The target is an acylphosphatase from an Armatimonadota bacterium, or possibly one domain of it. The site spans a strand, a neighbouring helix and nearby loops, and the binder is an antibody Fv.

Target sequence: MSSIIYRATIVVIGRVQGVGFRYWTVAEVHALRLPVTGTVRNQADGSVEVVAESADRSAIEQLLARLATGPGLARVDAVHPIYESSVERRYTDFKVSF

Starting antibody: VH: EVQLQQSGPELVKPGASVKISCKASGYDFIYYRMNWMKQSPEKSLEWIGEILPLNGGTTDNQKFKAKATLTVDKSSSTAYMQLKSLTSEDSAVYYCARGREGYWGQGTSVTVSS VL: DIVLTQSPASLAVSLGQRATISCRASESVVFDGRNWLQWYQQKPGQPPKVLIYAGSKRVSGVPARFSGSGSGTDFSLNIHPVEEDDIAMYFCQQRLSDPLTFGGGTKLEIK

Modelled complex:
Amino acid sequence: MSSIIYRATIVVIGRVQGVGFRYWTVAEVHALRLPVTGTVRNQADGSVEVVAESADRSAIEQLLARLATGPGLARVDAVHPIYESSVERRYTDFKVSF
Amino acid sequence: EVQLQQSGPELVKPGASVKISCKASGYDFIYYRMNWMKQSPEKSLEWIGEILPLNGGTTDNQKFKAKATLTVDKSSSTAYMQLKSLTSEDSAVYYCARGREGYWGQGTSVTVSS
Amino acid sequence: DIVLTQSPASLAVSLGQRATISCRASESVVFDGRNWLQWYQQKPGQPPKVLIYAGSKRVSGVPARFSGSGSGTDFSLNIHPVEEDDIAMYFCQQRLSDPLTFGGGTKLEIK
């Protein structure tokens, strides 16, 4: 075993649905070349859930900072992460899920 | 339990500055936006702006942009609002409040008198 | 700026009766099927406290005698039955667009 995989489950709270948040998130991961895999989805309560995995915890922190801003129409009130370490990697890319 | 404890009352002269503190406890301070409100003597409430402690990013009411500066100290879980060039129009009670859940500090009275 | 107009500015209600406070927005506060409007209670000498969010949803711990209704531009806060503990100022707030704005307030008294 050569590296620890971190996973963050991030709940993004605010005016974050109907603003292009999910596809914007995928685009940010790509544009910043983050070594992050995972998924982004809308939740029934109006929040957006992002699951991010990486051997590089700082990459997850960079993504978290971007999520706090969101796309131009978003109004983000909170970005609350729950971190796990030493997990088995679950994702091979970063995609929107439904 | 979420608590927001603000600094005590300020009595100041016109032209001075004050810095109001808001110390947070009972939650992960850096992940929630902190809002600031002004309540004037007629009981009107005005939103001054907000700050995300995670990155120090602010969104300000344009009306208050030249008047108020919002900052945070992550290590002490404390938000600050500095009001400058004070006039009698700035005499009010000022509140900090966390996000949309509406946890408010107790308020800080600022009185500007000649 | 979205202007919120509350009415009445004050009202007096007998114990056990219904109080109704209205809030009218100068433009719709609906986005993505949700009302971005909150109601606050402020008792004398205290900070405001959120009662209702999203136009109609009670914050945990708020008694069921407080209810919010309406959509778009027209909202109401109802208090029924009115109790002596309800003597306070009541404010609406929109959270749809910057700057966030408040209504002018409504003073509730017991007659």

Numbering is sequential along each chain. Antibody residues are marked heavy or light, and all others belong to the target. All structures and binding effects here are computed, not measured. Each round makes swaps in the parent, the best design so far.

## Round 1: heavy 32, light 100

Is affinity likely to rise or fall with leucine in place of heavy Tyr32 and phenylalanine in place of light Leu100? It is predicted to fall sharply. In the parent, the tyrosine rests on Ala78 and the leucine on Arg75. The variant has no reliable modelled pose, so contacts cannot explain the loss.

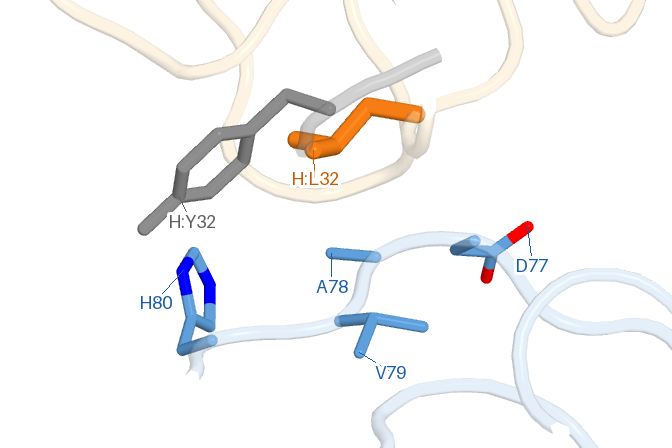
Leucine in place of heavy Tyr32 near Ala78 and His80, with the old side chain gray, the new orange and the target blue. Only one of the repeated predictions is pictured each time, with dashes for its possible hydrogen bonds; the text follows the consensus of the predictions, so the two can differ.

## Round 2: heavy 31 and 100

With leucine in place of heavy Tyr31 and alanine in place of heavy Arg100, would binding suffer? Yes, predicted binding suffers badly. The tyrosine lies against Leu64, Val79 and Pro81, while the arginine only grazes Gly14 and Asp77. The new complex is too uncertain to show which swap matters.

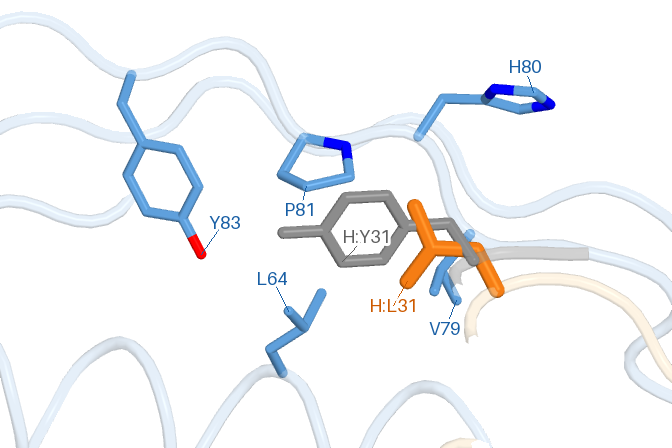
Leucine in place of heavy Tyr31 near Leu64, Val79 and Pro81.

## Round 3: heavy 32, light 31

Does leucine in place of both heavy Tyr32 and light Phe31 make a stronger binder? No, a much weaker one is predicted. The lost rings covered Ala78 and the loop at Arg15, Gly18 and Val19, respectively, and no dependable pose emerges without them. Both variants with heavy Leu32 fare poorly, though neither isolates it.

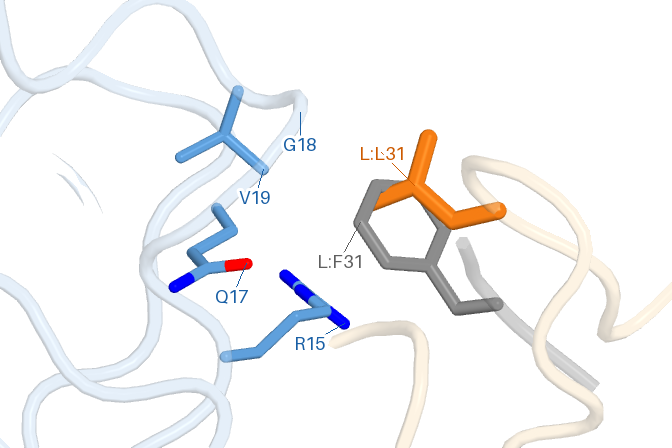
Leucine in place of light Phe31 near Arg15, Gly18 and Val19.

## Round 4: heavy 31, light 32

Which way does affinity move with methionine in place of heavy Tyr31 and glutamine in place of light Asp32? It is expected to drop steeply. A flexible chain replaces the ring on Pro81, and a charge at the edge of Gln17 and Gly18 disappears. The pose is unresolved, leaving the cause open.

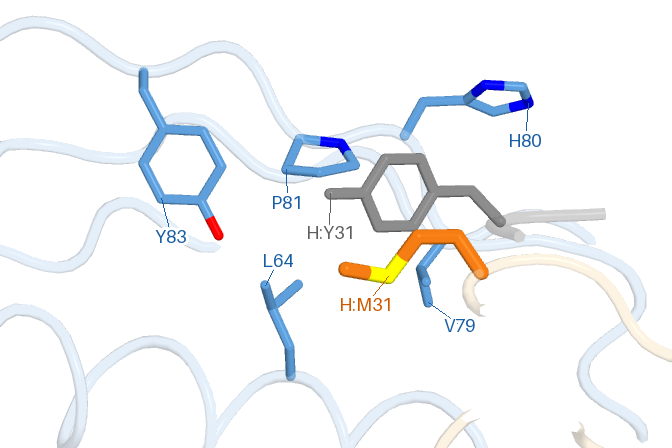
Methionine in place of heavy Tyr31 near Leu64, Val79 and Pro81.

## Round 5: heavy 33, light 31

Would lysine in place of heavy Arg33 and histidine in place of light Phe31 hurt binding? No, predicted binding improves, and this becomes the parent.

Lysine gives up arginine's hydrogen bond to the Ala68 backbone but keeps those to the Val76 and Asp77 backbones. Histidine still leans on Arg15 and adds a hydrogen bond to the Gly18 backbone, which phenylalanine's ring cannot make. A polar ring may suit this loop, though either swap could be responsible.

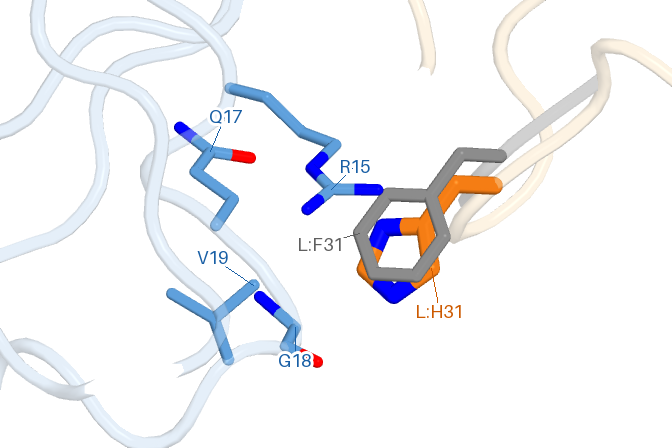
Histidine in place of light Phe31 near Arg15 and Gly18.

## Round 6: heavy 52 and 57

Is binding stronger with phenylalanine in place of heavy Leu52 and valine in place of heavy Gly57? Yes, it is predicted to be stronger, and both swaps carry forward.

Leucine reaches only Ala68, whereas the ring also covers Val76, Asp77, Ala78 and Val79, bridging helix and strand. Heavy 57 makes no lasting contact either way, so the broader packing is the likelier cause.

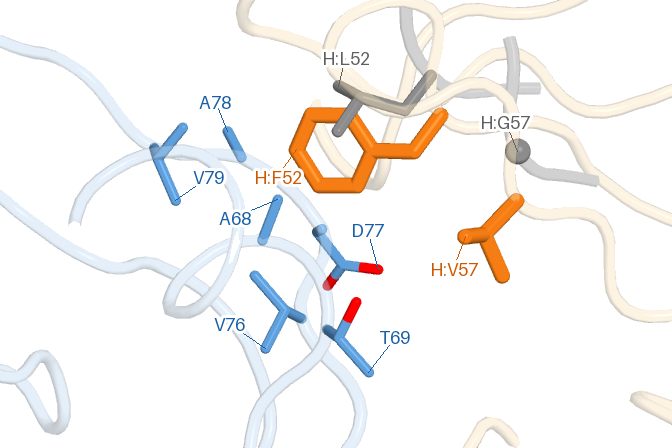
Phenylalanine in place of heavy Leu52 and valine in place of heavy Gly57, with Ala68 and Val76 to Val79.

## Round 7: heavy 31, light 34 and 100

Is affinity gained or lost with glutamate in place of heavy Tyr31, leucine in place of light Arg34 and phenylalanine in place of light Leu100? The prediction is a loss, so the parent stays.

Glutamate hydrogen-bonds to His80 but leaves Leu64, and puts a charge beside nonpolar Val79 and Pro81, which may be costly. Light 34 loses its faint contacts, while light 100 stays on Arg75. Elsewhere, heavy Arg100 gains a salt bridge to Asp77, but light Asp32 slips off Gly18 and light Trp36 off Gly14.

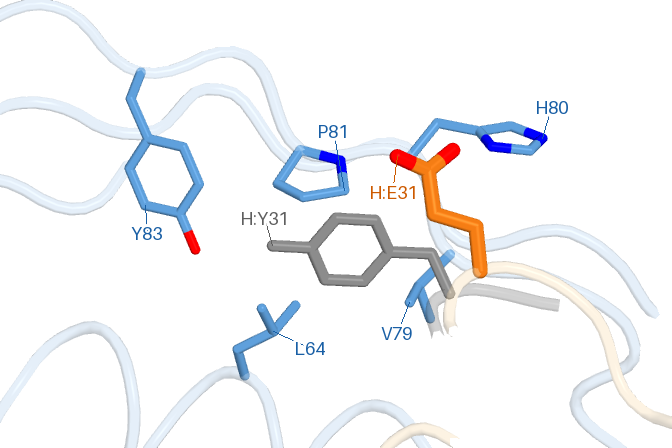
Glutamate in place of heavy Tyr31 near Val79, His80 and Pro81.

## Round 8: heavy 31 and 100, light 96

Would binding suffer with leucine in place of heavy Tyr31, alanine in place of heavy Arg100 and asparagine in place of light Leu96? No, it is predicted to improve, giving a new parent.

Asparagine keeps the backbone hydrogen bond to Arg15 and trades packing for a further hydrogen bond, plausibly a better match for that polar residue. Heavy Leu31 leaves Leu64 but still holds Val79 and Pro81, and heavy 100 remains marginal. The same heavy swaps did badly in round 2, so their effect seems to depend on the rest of the antibody.

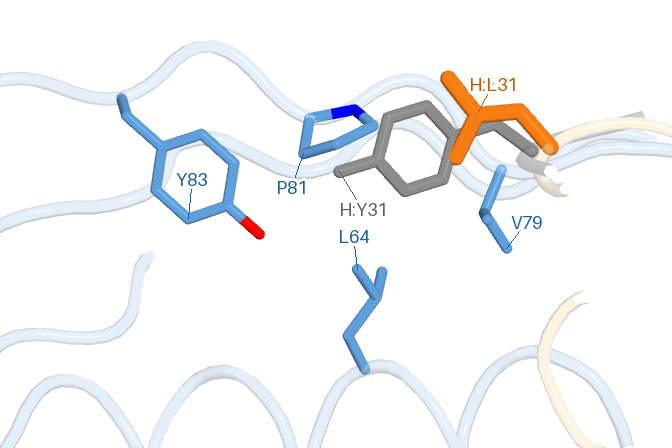
Leucine in place of heavy Tyr31 near Val79 and Pro81.

## Round 9: light 32, 95 and 97

Do asparagine in place of light Asp32, serine in place of light Arg95 and alanine in place of light Ser97 strengthen binding? No, modelled binding is about the same, and the parent stays.

Asparagine keeps Gln17 but leaves Gly18, and light 97 remains out of contact. Losing the arginine removes both a salt bridge to Asp77 and a like charge near Arg75, effects that may cancel.

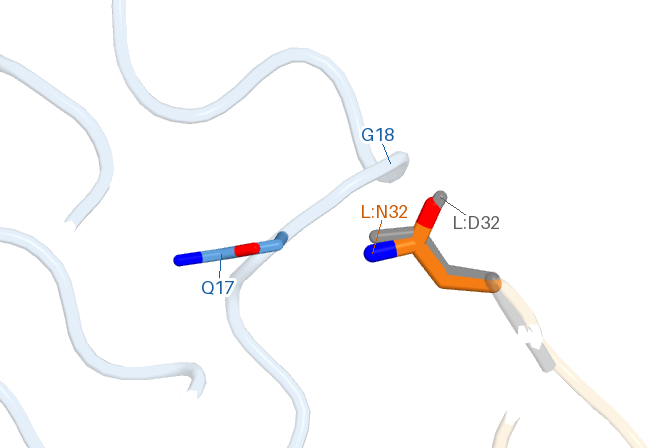
Asparagine in place of light Asp32 near Gln17 and Gly18.

## Round 10: heavy 52 and 55

What happens to affinity with leucine in place of heavy Phe52 and histidine in place of heavy Asn55? A large loss is predicted.

Leucine retreats from the strand to Ala68 alone. Histidine merely rests on Ala65, where asparagine hydrogen-bonded to the Ala65 backbone and to Thr69. Both losses probably contribute.

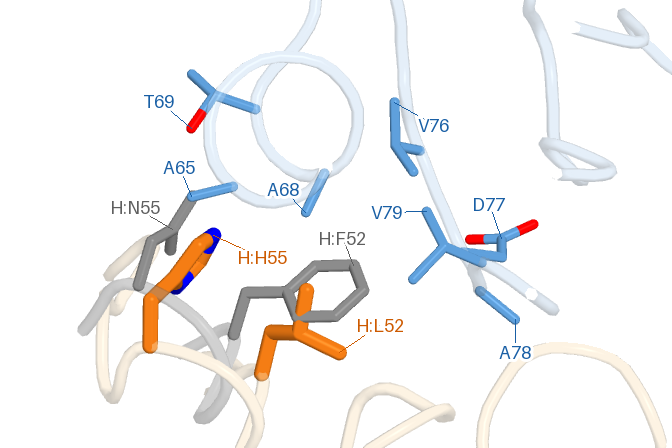
Leucine in place of heavy Phe52 and histidine in place of heavy Asn55, near Ala65, Ala68 and Thr69.

## Round 11: heavy 31 and 54

Would tyrosine in place of heavy Leu31 and isoleucine in place of heavy Leu54 harm binding? No, it is expected to hold steady, and the parent is kept.

Tyrosine regains Leu64, and isoleucine sits on Leu64 and Ala65 as leucine does. The level result hints that round 8 owed its gain to something other than heavy Leu31.

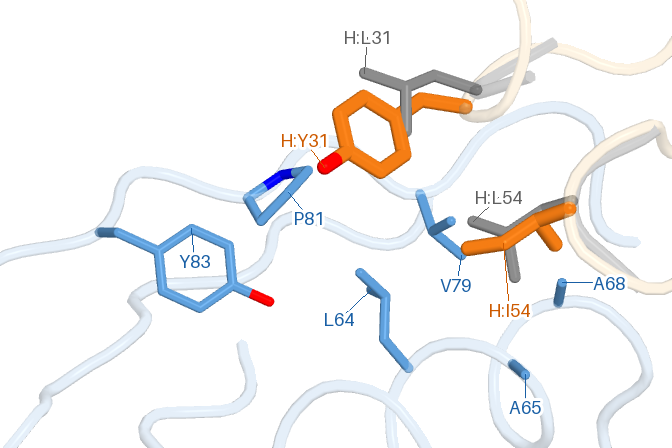
Tyrosine in place of heavy Leu31 and isoleucine in place of heavy Leu54, near Leu64, Ala65 and Pro81.

## Round 12: heavy 52, light 31 and 36

Is the antibody a stronger binder with tyrosine in place of heavy Phe52, tryptophan in place of light His31 and glutamate in place of light Trp36? No, it is predicted to be far weaker.

The swaps add a hydroxyl between helix and strand, enlarge the ring beside Gln17 and Gly18, and remove the framework ring on Gly14 and Arg15. Crowding or lost packing could be to blame, but there is no trustworthy pose to check.

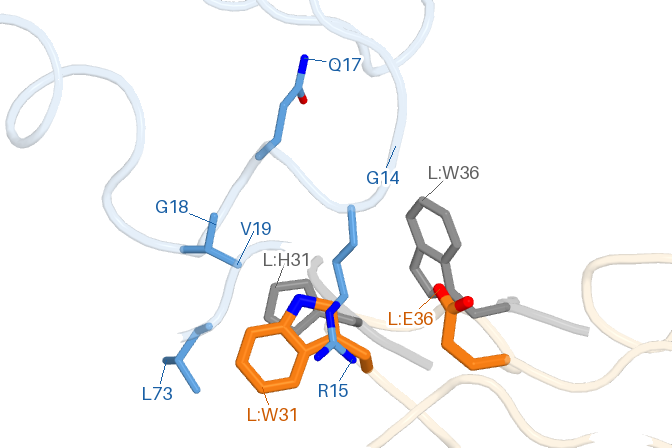
Tryptophan in place of light His31 and glutamate in place of light Trp36, near Gly14, Arg15 and Gly18.

## Round 13: heavy 56, light 95

Does affinity shift with arginine in place of heavy Gly56 and serine in place of light Arg95? Computed affinity roughly holds, so neither swap is kept. Heavy 56 never settles against the target. As in round 9, serine sheds both the attraction to Asp77 and the repulsion from Arg75.

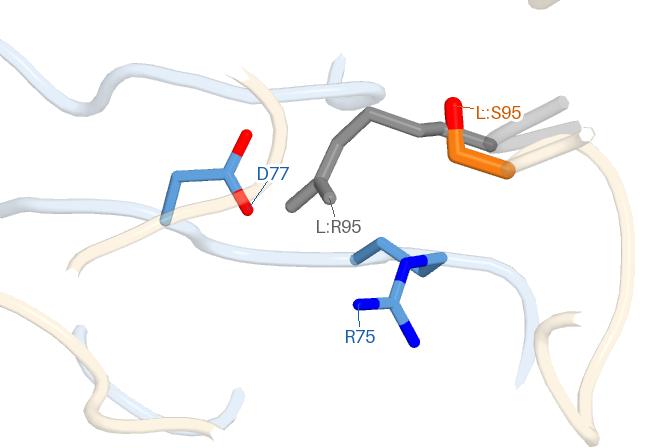
Serine in place of light Arg95 near Arg75 and Asp77.

## Round 14: light 32, 59 and 98

Would binding suffer with asparagine in place of light Asp32, alanine in place of light Val59 and serine in place of light Asp98? No, predicted binding stays level, and the parent stands.

Serine loses the salt bridge to Arg75, and light 59 is out of contact. New hydrogen bonds from light Asn32 to Gln17 and light His31 to Arg15 may compensate, or the bridge may be worth little.

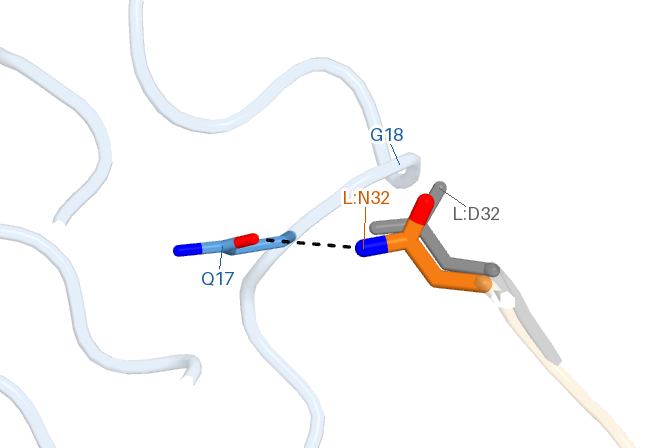
Asparagine in place of light Asp32 beside Gln17 and Gly18.

## Round 15: heavy 52 and 54

Does valine in place of both heavy Phe52 and heavy Leu54 give a stronger binder? No, the prediction is much weaker binding. Valine is probably too short to span Ala68 and the strand, and may reach Leu64 and Ala65 less well, though the pose is too doubtful to confirm this.

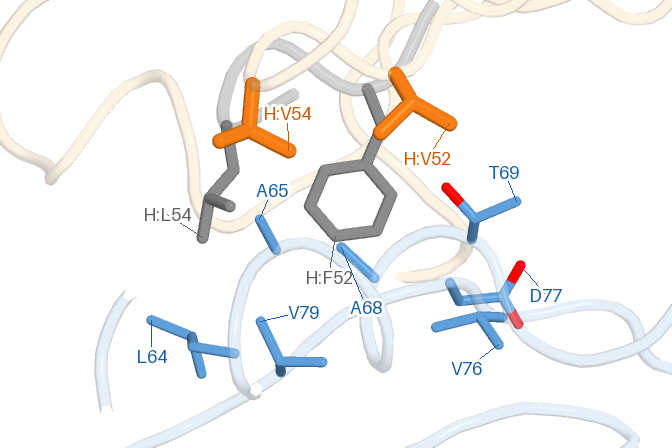
Valine in place of heavy Phe52 and heavy Leu54, near Leu64, Ala68 and Val79.

## What the predictions favor

The best design comes from round 8 and is predicted to bind far better than the start, with a confidently modelled interface. It carries heavy Leu31, Lys33, Phe52, Val57 and Ala100, with light His31 and Asn96.

Its sequence: VH: EVQLQQSGPELVKPGASVKISCKASGYDFILYKMNWMKQSPEKSLEWIGEIFPLNGVTTDNQKFKAKATLTVDKSSSTAYMQLKSLTSEDSAVYYCARGAEGYWGQGTSVTVSS VL: DIVLTQSPASLAVSLGQRATISCRASESVVHDGRNWLQWYQQKPGQPPKVLIYAGSKRVSGVPARFSGSGSGTDFSLNIHPVEEDDIAMYFCQQRNSDPLTFGGGTKLEIK

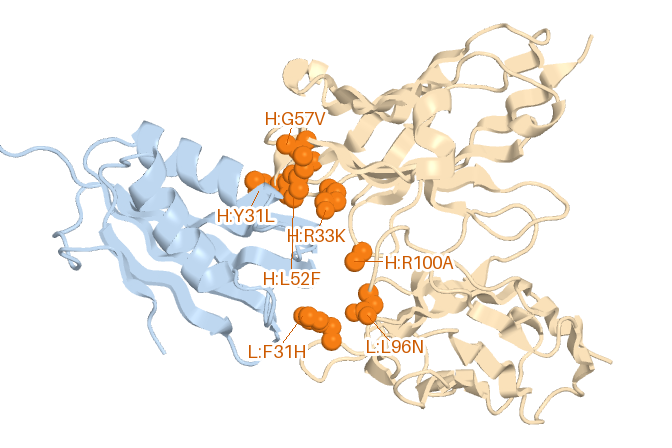
The whole final complex, with the target pale blue, the antibody pale orange and changed side chains as orange spheres.

Along the strand and helix, the predictions favor phenylalanine at heavy 52, leucine or tyrosine at heavy 31, leucine or isoleucine at heavy 54, and a hydrogen-bonding asparagine at heavy 55. Heavy 31 and Lys33 bond backbone to backbone with Val79 and Asp77, while heavy Tyr32 covers Ala78 and His80.

Around Arg15 and its loop, they favor polar partners, light His31 and Asn96, beside the broad ring of light Trp36. Arg75 pairs with heavy Glu50, which is never varied, while the salt bridges from light 95 and 98 appear dispensable.

They argue against shrinking heavy 52, charging heavy 31, or removing the rings at heavy 32 and light 36. Since every round combines swaps, each of these preferences is an inference.